# Reading the interface of a minibinder for an NfeD-like protein

The target is an NfeD-like C-terminal domain-containing protein from an unclassified Leptolyngbya, possibly a single domain of it: MFLIPETPEFFPHTGTAKVLRLITSEDAGRIRFQGTDWPARFNHPRAQTSVSPSAKVKVVGRQGLTLLVEPLG

The starting design is an 82-residue minibinder: SDKDWHAVTIPLSEVSPDKAVTVTVADGRTVSIRARFVPADDDPDLGLDPMARDENGNRIEAGGARFPGMRTALFKVRLPPQ

Predicted starting complex, target first:
Amino acid sequence: MFLIPETPEFFPHTGTAKVLRLITSEDAGRIRFQGTDWPARFNHPRAQTSVSPSAKVKVVGRQGLTLLVEPLG
Amino acid sequence: SDKDWHAVTIPLSEVSPDKAVTVTVADGRTVSIRARFVPADDDPDLGLDPMARDENGNRIEAGGARFPGMRTALFKVRLPPQ
């Protein structure tokens, strides 16, 4: 079966979301954005980067249903 | 599970609380979606409150987001495994 991976789409302006489940460089987590929970992963994997629940992230794009995020600071 | 959720996009100009838009998800099933714009606690701009139905007219779980600067809305709908 042939599957074509979805192409990332990047937004012209960033949003802000609250982390619900830990996001690491290796594993997607979850965020709350505009009242809906979304799977989320870092846009650029970076070694030794994680964002804990309750912290905020920038929402910069998506790949399918997975939102692409970056740390605020 | 994330396997039951399907992405659909709809132009913001077509999003309405009163008229559903029929769209096809990647596995070939169709859904209908209407939505109202609502305030969101974590975003001072308007969010989306969707109502979605499957091919048989049954209400299905849905979520949605609009992104600043984008002319489309992203929805996700939950459908059972085939």

The site on the target includes strand residues such as Lys18, Arg30, Phe33, Thr36, Trp38 and Arg62, along with loop residues Glu9, Phe11 to Thr14, Gln34, Gly35 and Leu65. All structures and outcomes here are computed predictions about the interface, not measurements. Each variant is made from, and compared with, the current lead, which at first is the starting design.

## 1. G64A

What does a methyl group do at this strand position?

G64A leaves predicted affinity about the same and is not kept. The binder's Gly64 forms a backbone hydrogen bond to the target's Thr36. Alanine loses that bond and only grazes the target's Phe33, Gln34, Thr36 and Trp38, so there seems to be room for a very small side chain.

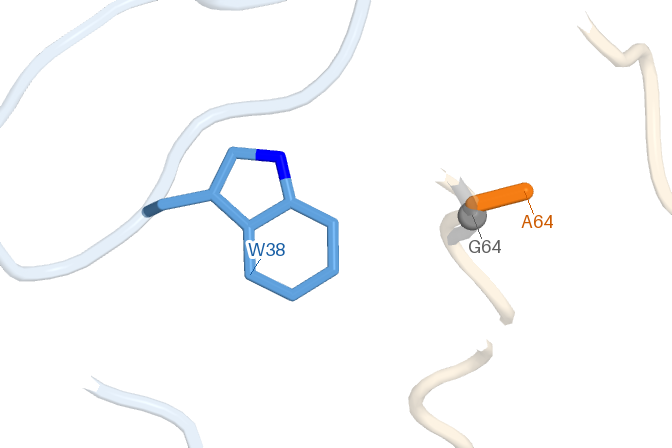
G64A is shown beside the target's Trp38, with the old side chain in gray, the new one in orange and target residues in blue. Only one of the repeated predictions is pictured each time, with dashes for its possible hydrogen bonds; the discussion ignores those that don't recur across predictions.

## 2. D42V

How does valine compare with aspartate in this loop?

D42V is predicted to be harmless but no help, and the current lead stands. The aspartate only brushes the target's Thr16 and Arg32, and valine makes no lasting contact. Nearby, the binder's Asp45 gains a backbone hydrogen bond with the target's Gly35, while its Ala40 leaves the target's Gln34.

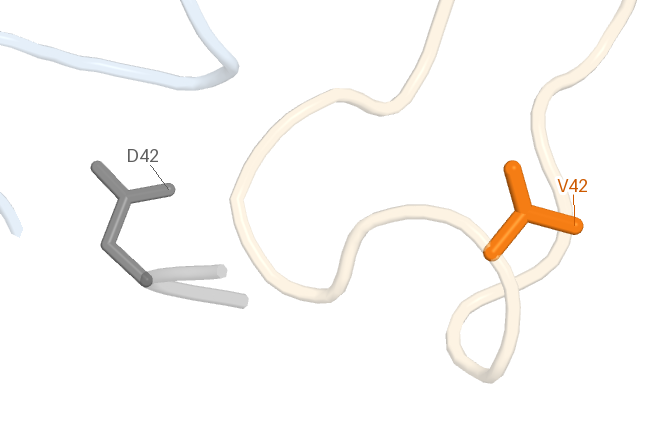
D42V is shown with the old binder laid onto the new pose and no target residue close enough to draw.

## 3. R66M

What happens when a loop arginine becomes methionine?

R66M is expected to be a stronger binder and becomes the current lead. Both residues hydrogen-bond to the target's Gln34 through the backbone, so the differences lie elsewhere. The binder's Asp42 gains a salt bridge with the target's Lys18, while its Pro68 and Leu74 reach the target's Thr14 and Leu65, respectively. An uncharged side chain may let the binder settle more closely.

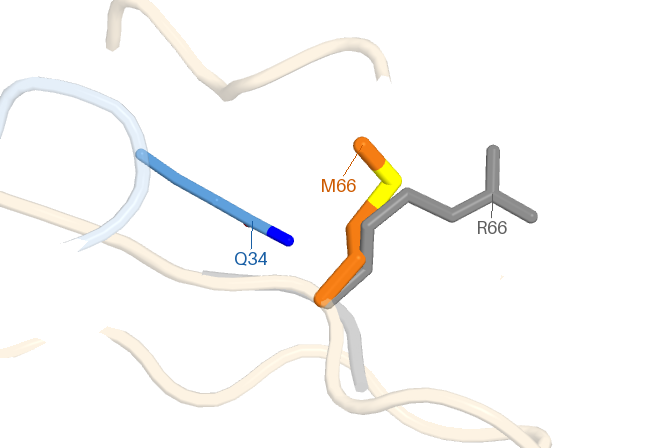
R66M is shown with the target's Gln34.

## 4. L74E

What follows from replacing a strand leucine with an acid?

Predicted affinity holds roughly steady with L74E, which is not adopted. Leucine rests against the target's Trp38, Arg62 and Leu65. Glutamate keeps only Arg62 but forms a salt bridge with it, and the binder's Phe67 picks up the target's Trp38 and Arg62. These gains plausibly offset the lost hydrophobic contact.

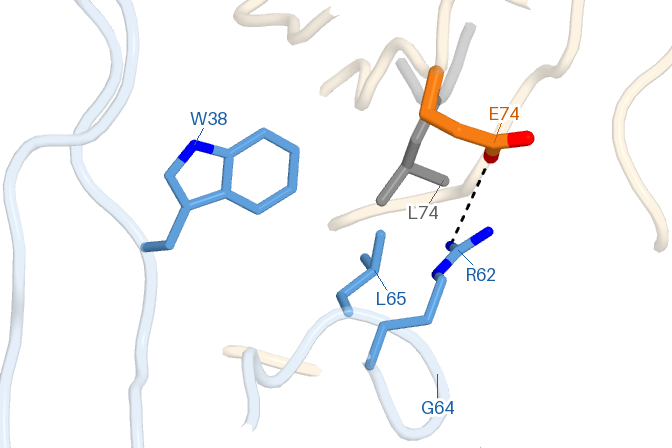
L74E is shown with the target's Trp38, Arg62, Gly64 and Leu65.

## 5. M66N

How does a short, polar residue fare in place of the new methionine?

M66N underperforms in silico, so methionine stays. The backbone bond to the target's Gln34 survives. The binder's Asp42 switches its salt bridge from the target's Lys18 to Lys56, and its Asp43 gains a hydrogen bond to Gln34. These contacts do not clearly explain the loss, though methionine outranks both polar residues tried here.

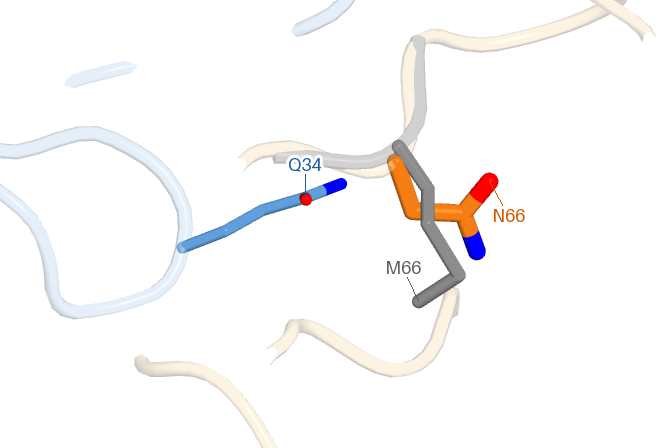
M66N is shown with the target's Gln34.

## 6. F67P

What is the effect of trading a loop phenylalanine for proline?

F67P brings a predicted gain and, joined to R66M, gives the new current lead. Phenylalanine lies against the target's Phe11, Phe33 and Leu67, whereas proline keeps only Phe11. However, the binder's neighboring Pro68 now meets both Phe11 and Phe33, although its Leu74 loses the target's Leu65. Proline restricts the backbone, and may hold the loop in a shape that seats Pro68 against these aromatic rings.

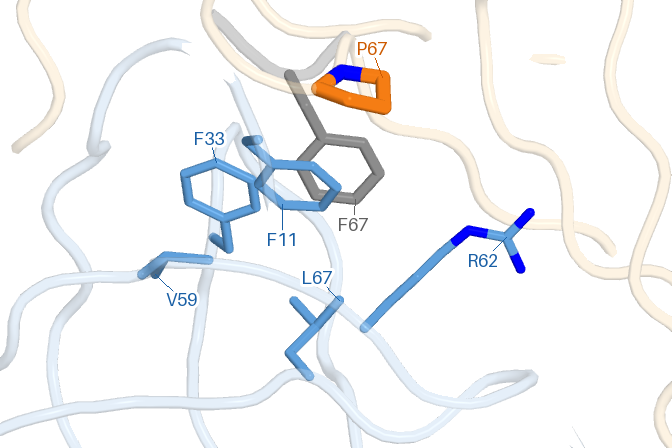
F67P is shown with the target's Phe11, Phe33, Val59, Arg62 and Leu67.

## 7. G69P

What does another proline do in the same loop?

With G69P, predicted affinity is lower, and glycine is retained. Glycine hardly reaches the target's Pro12 and His13, while proline presses against both. The binder's Pro68 gains the target's Gly15 but loses Phe11, Phe33 and its backbone hydrogen bond with His13. The new contact apparently comes at the cost of displacing a more valuable neighbor.

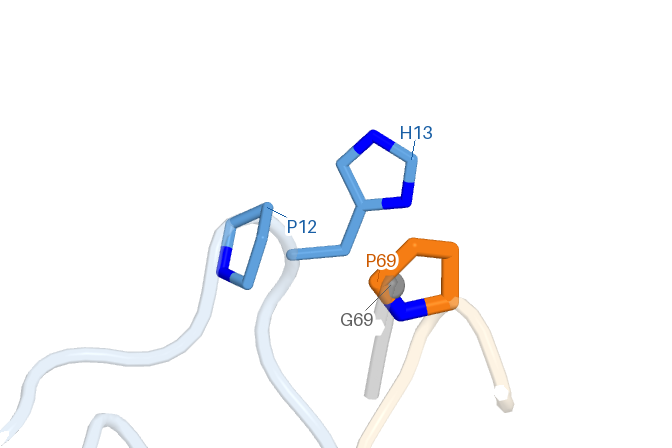
G69P is shown with the target's Pro12 and His13.

## 8. H6F

How does phenylalanine compare with histidine in the first strand?

H6F is neutral in silico, leaving the current lead in place. Either ring only skims the target's Leu65, so the more hydrophobic one probably has little surface to bury.

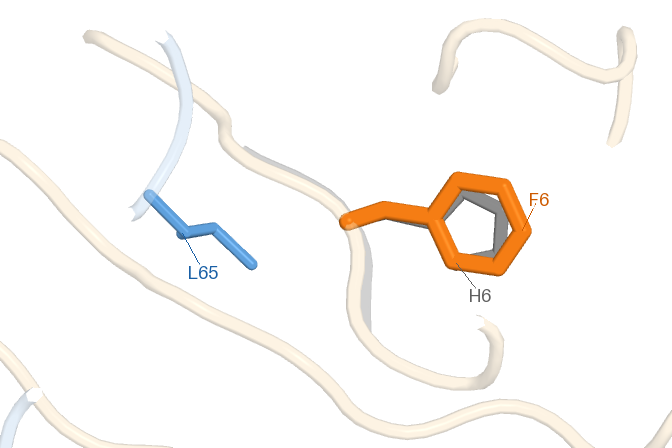
H6F is shown with the target's Leu65.

## 9. G64D

What happens when the strand glycine becomes aspartate?

G64D is expected to be a much weaker binder and is dropped. The backbone hydrogen bond to the target's Thr36 remains, so the contacts do not account for the loss. Since alanine is tolerated, a likely cause is the larger, charged group, which would be costly to shield from water near the target's Thr36 and Trp38.

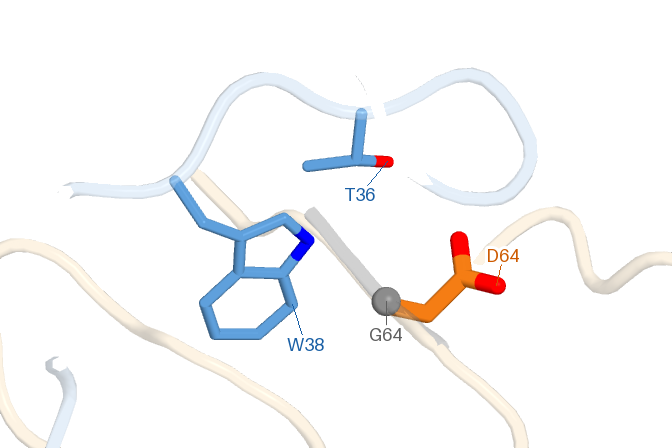
G64D is shown with the target's Thr36 and Trp38.

## 10. A26P

What does proline do in place of this loop alanine?

A26P makes no appreciable predicted difference and is not carried forward. Neither residue has a consistent contact with the target, so stiffening this spot seems to matter little to the interface.

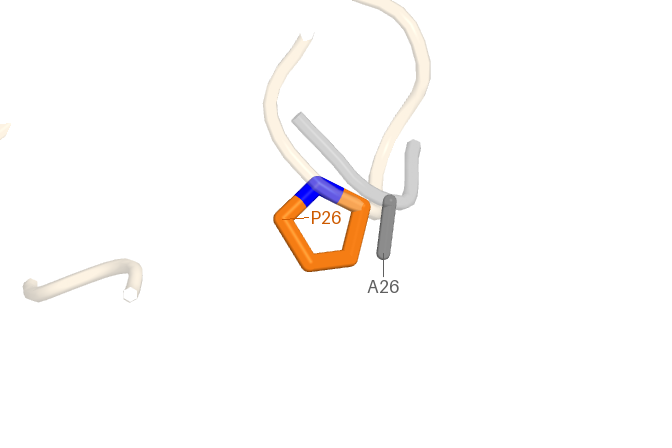
A26P is shown with no target residue close enough to draw.

## 11. P68I

How does isoleucine fare in place of this loop proline?

The result of P68I is a large predicted loss, so proline stays. Proline nestles against the target's Phe11, His13, Thr14 and Phe33. Isoleucine keeps only His13, including the backbone hydrogen bond, and the binder's Met70 loses the target's Glu9. Being hydrophobic is evidently not enough: proline's compact ring and constrained backbone probably provide the fit.

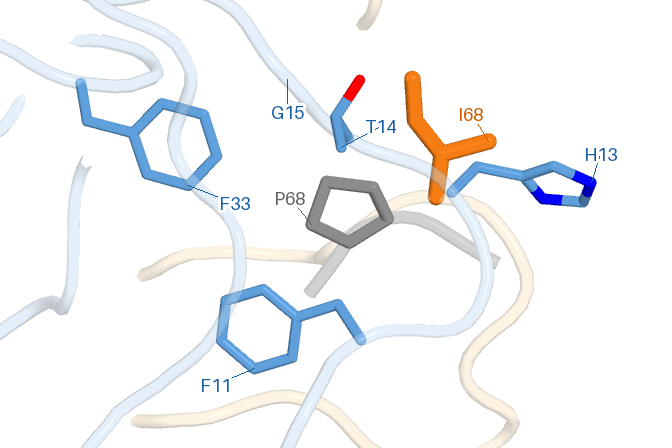
P68I is shown with the target's Phe11, His13, Thr14, Gly15 and Phe33.

## 12. M70E

What follows when this loop methionine becomes glutamate?

M70E performs about as well as the current lead in silico and is not kept. Methionine lies along the target's Glu9, Phe11 and Pro12, while glutamate touches only Pro12. The lost contacts seem to contribute little, perhaps because they sit at the edge of the interface.

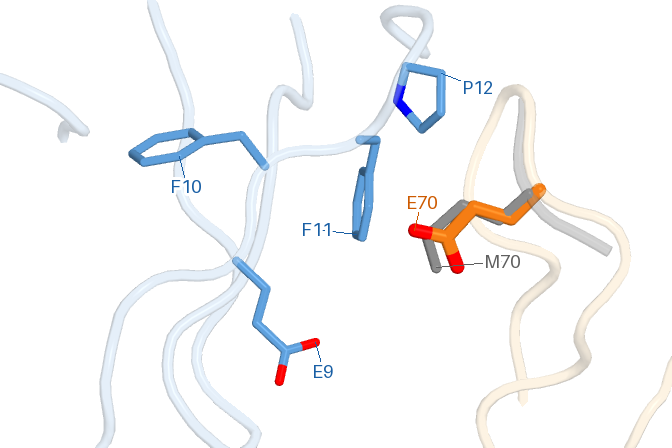
M70E is shown with the target's Glu9, Phe10, Phe11 and Pro12.

## 13. H6L

What about leucine at the first strand's histidine?

Predicted affinity is essentially unchanged by H6L, and histidine remains. Leucine, like histidine and phenylalanine, makes only glancing contact with the target's Leu65. The binder's Asp43 loses its hydrogen bond to the backbone of the target's Gln34 without evident cost.

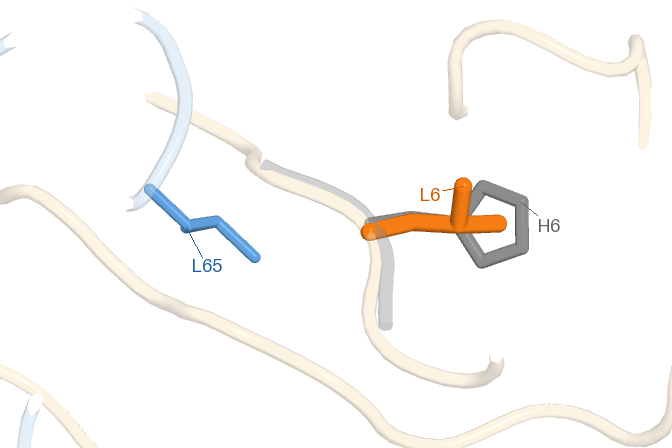
H6L is shown with the target's Leu65.

## 14. L74Y

How does an aromatic ring compare with the strand leucine?

L74Y is predicted to be harmful and is set aside. In the current lead, leucine contacts the target's Trp38 and Arg62, but tyrosine keeps only Arg62. The earlier glutamate also gives up Trp38, yet gains a salt bridge. Tyrosine has no such compensation, which may explain the difference.

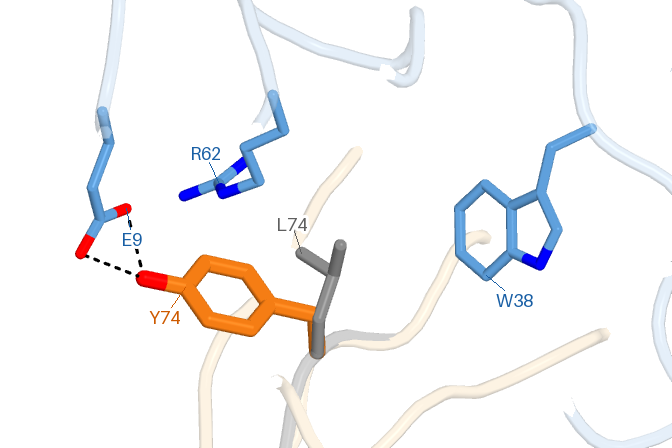
L74Y is shown with the target's Glu9, Trp38 and Arg62.

## 15. A65W

What happens when a strand alanine becomes tryptophan?

Predicted affinity is far lower with A65W, so alanine is retained. Alanine tucks against the target's Phe33 and Trp38, and tryptophan adds Phe11, Gln34 and Leu67. Meanwhile, the binder's Gly64 and Pro68 lose their backbone hydrogen bonds to the target's Thr36 and His13, and its Asp42 loses the bridge to the target's Lys18. The bulky ring probably wedges the surfaces apart.

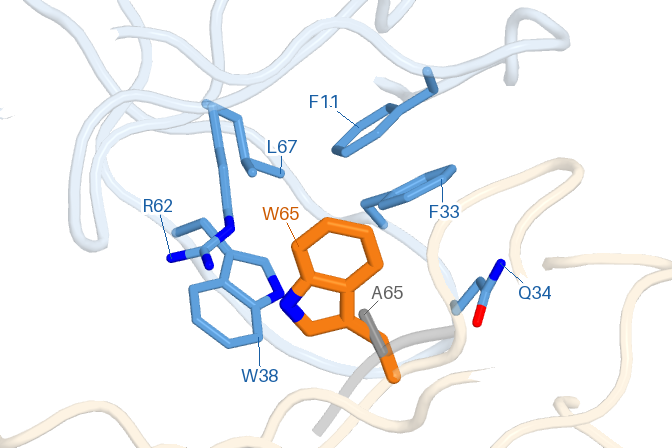
A65W is shown with the target's Phe11, Phe33, Gln34, Trp38, Arg62 and Leu67.

## 16. G69V

What does valine do in place of the loop glycine?

G69V underperforms by a wide margin in silico and is discarded. Like proline, valine leans on the target's Pro12 and His13, while the binder's Pro68 gains the target's Gly15 and loses Phe11 and the backbone bond with His13. The binder's Asp43 also loses its bond to the target's Gln34. The shared pattern suggests that the loop needs glycine's small size or backbone freedom.

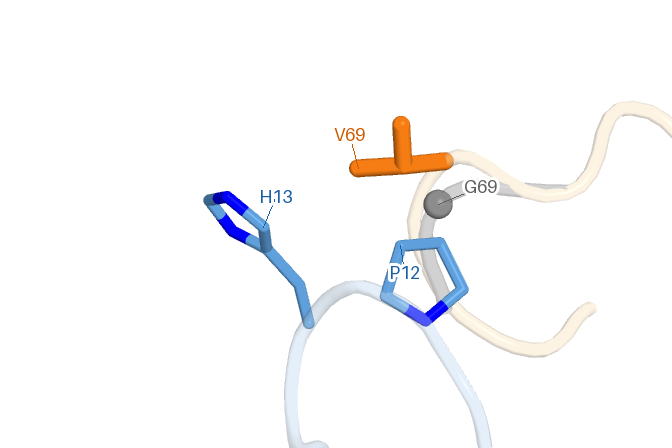
G69V is shown with the target's Pro12 and His13.

## 17. L46Q

How does glutamine compare with leucine in this loop?

L46Q yields neither a predicted gain nor a loss and is not adopted. Both residues merely brush the target's Gln34. The binder's Asp42 and Asp43 lose their bonds to the target's Lys18 and Gln34, which suggests that those polar links are dispensable.

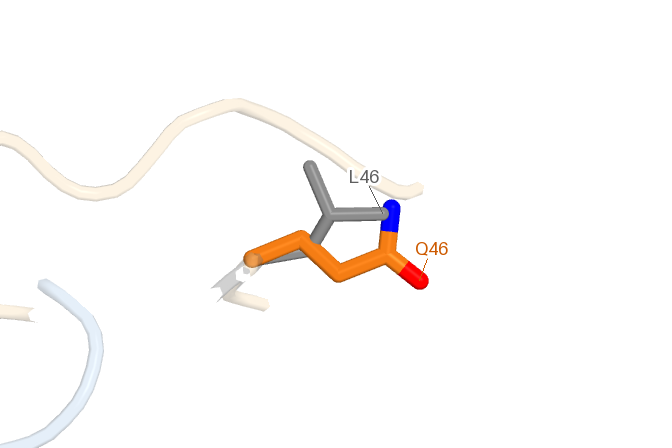
L46Q is shown with no target residue close enough to draw.

## The final design

The best design carries R66M and F67P. It has a confidently predicted interface and is expected to be a much stronger binder than the start.

Its sequence is: SDKDWHAVTIPLSEVSPDKAVTVTVADGRTVSIRARFVPADDDPDLGLDPMARDENGNRIEAGGAMPPGMRTALFKVRLPPQ

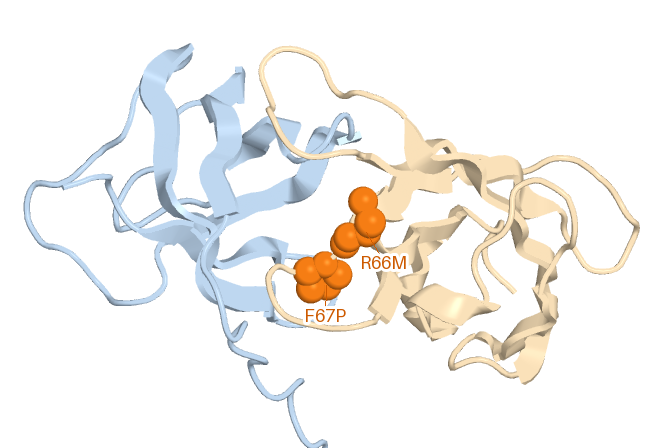
The final complex is shown with the target in pale blue, the binder in pale orange and the side chains that differ from the start as orange spheres.

## What this target wants from a binder

The predictions favor a closely fitted strand and loop across binder positions 64 to 69. Position 64 suits glycine or alanine beside the target's Thr36, and Ala65 suits the space by the target's Phe33 and Trp38. Methionine is the best residue tried at 66, whose backbone bonds to the target's Gln34. Prolines at 67 and 68, followed by Gly69, appear to seat the loop against the target's Phe11, His13, Thr14 and Phe33.

At binder position 74, the predictions favor leucine against the target's Trp38 and Arg62, with glutamate comparable in an earlier lead. Binder positions 6, 26, 42, 46 and 70 tolerate the changes tried. The binder's Ala7 and Lys76 also contact the target, but their importance is untested.

The predictions argue against aspartate at 64, bulk at 65, asparagine at 66, isoleucine at 68, proline or valine at 69 and tyrosine at 74. Above all, they disfavor added contact that disturbs the fit of the binder's Pro68.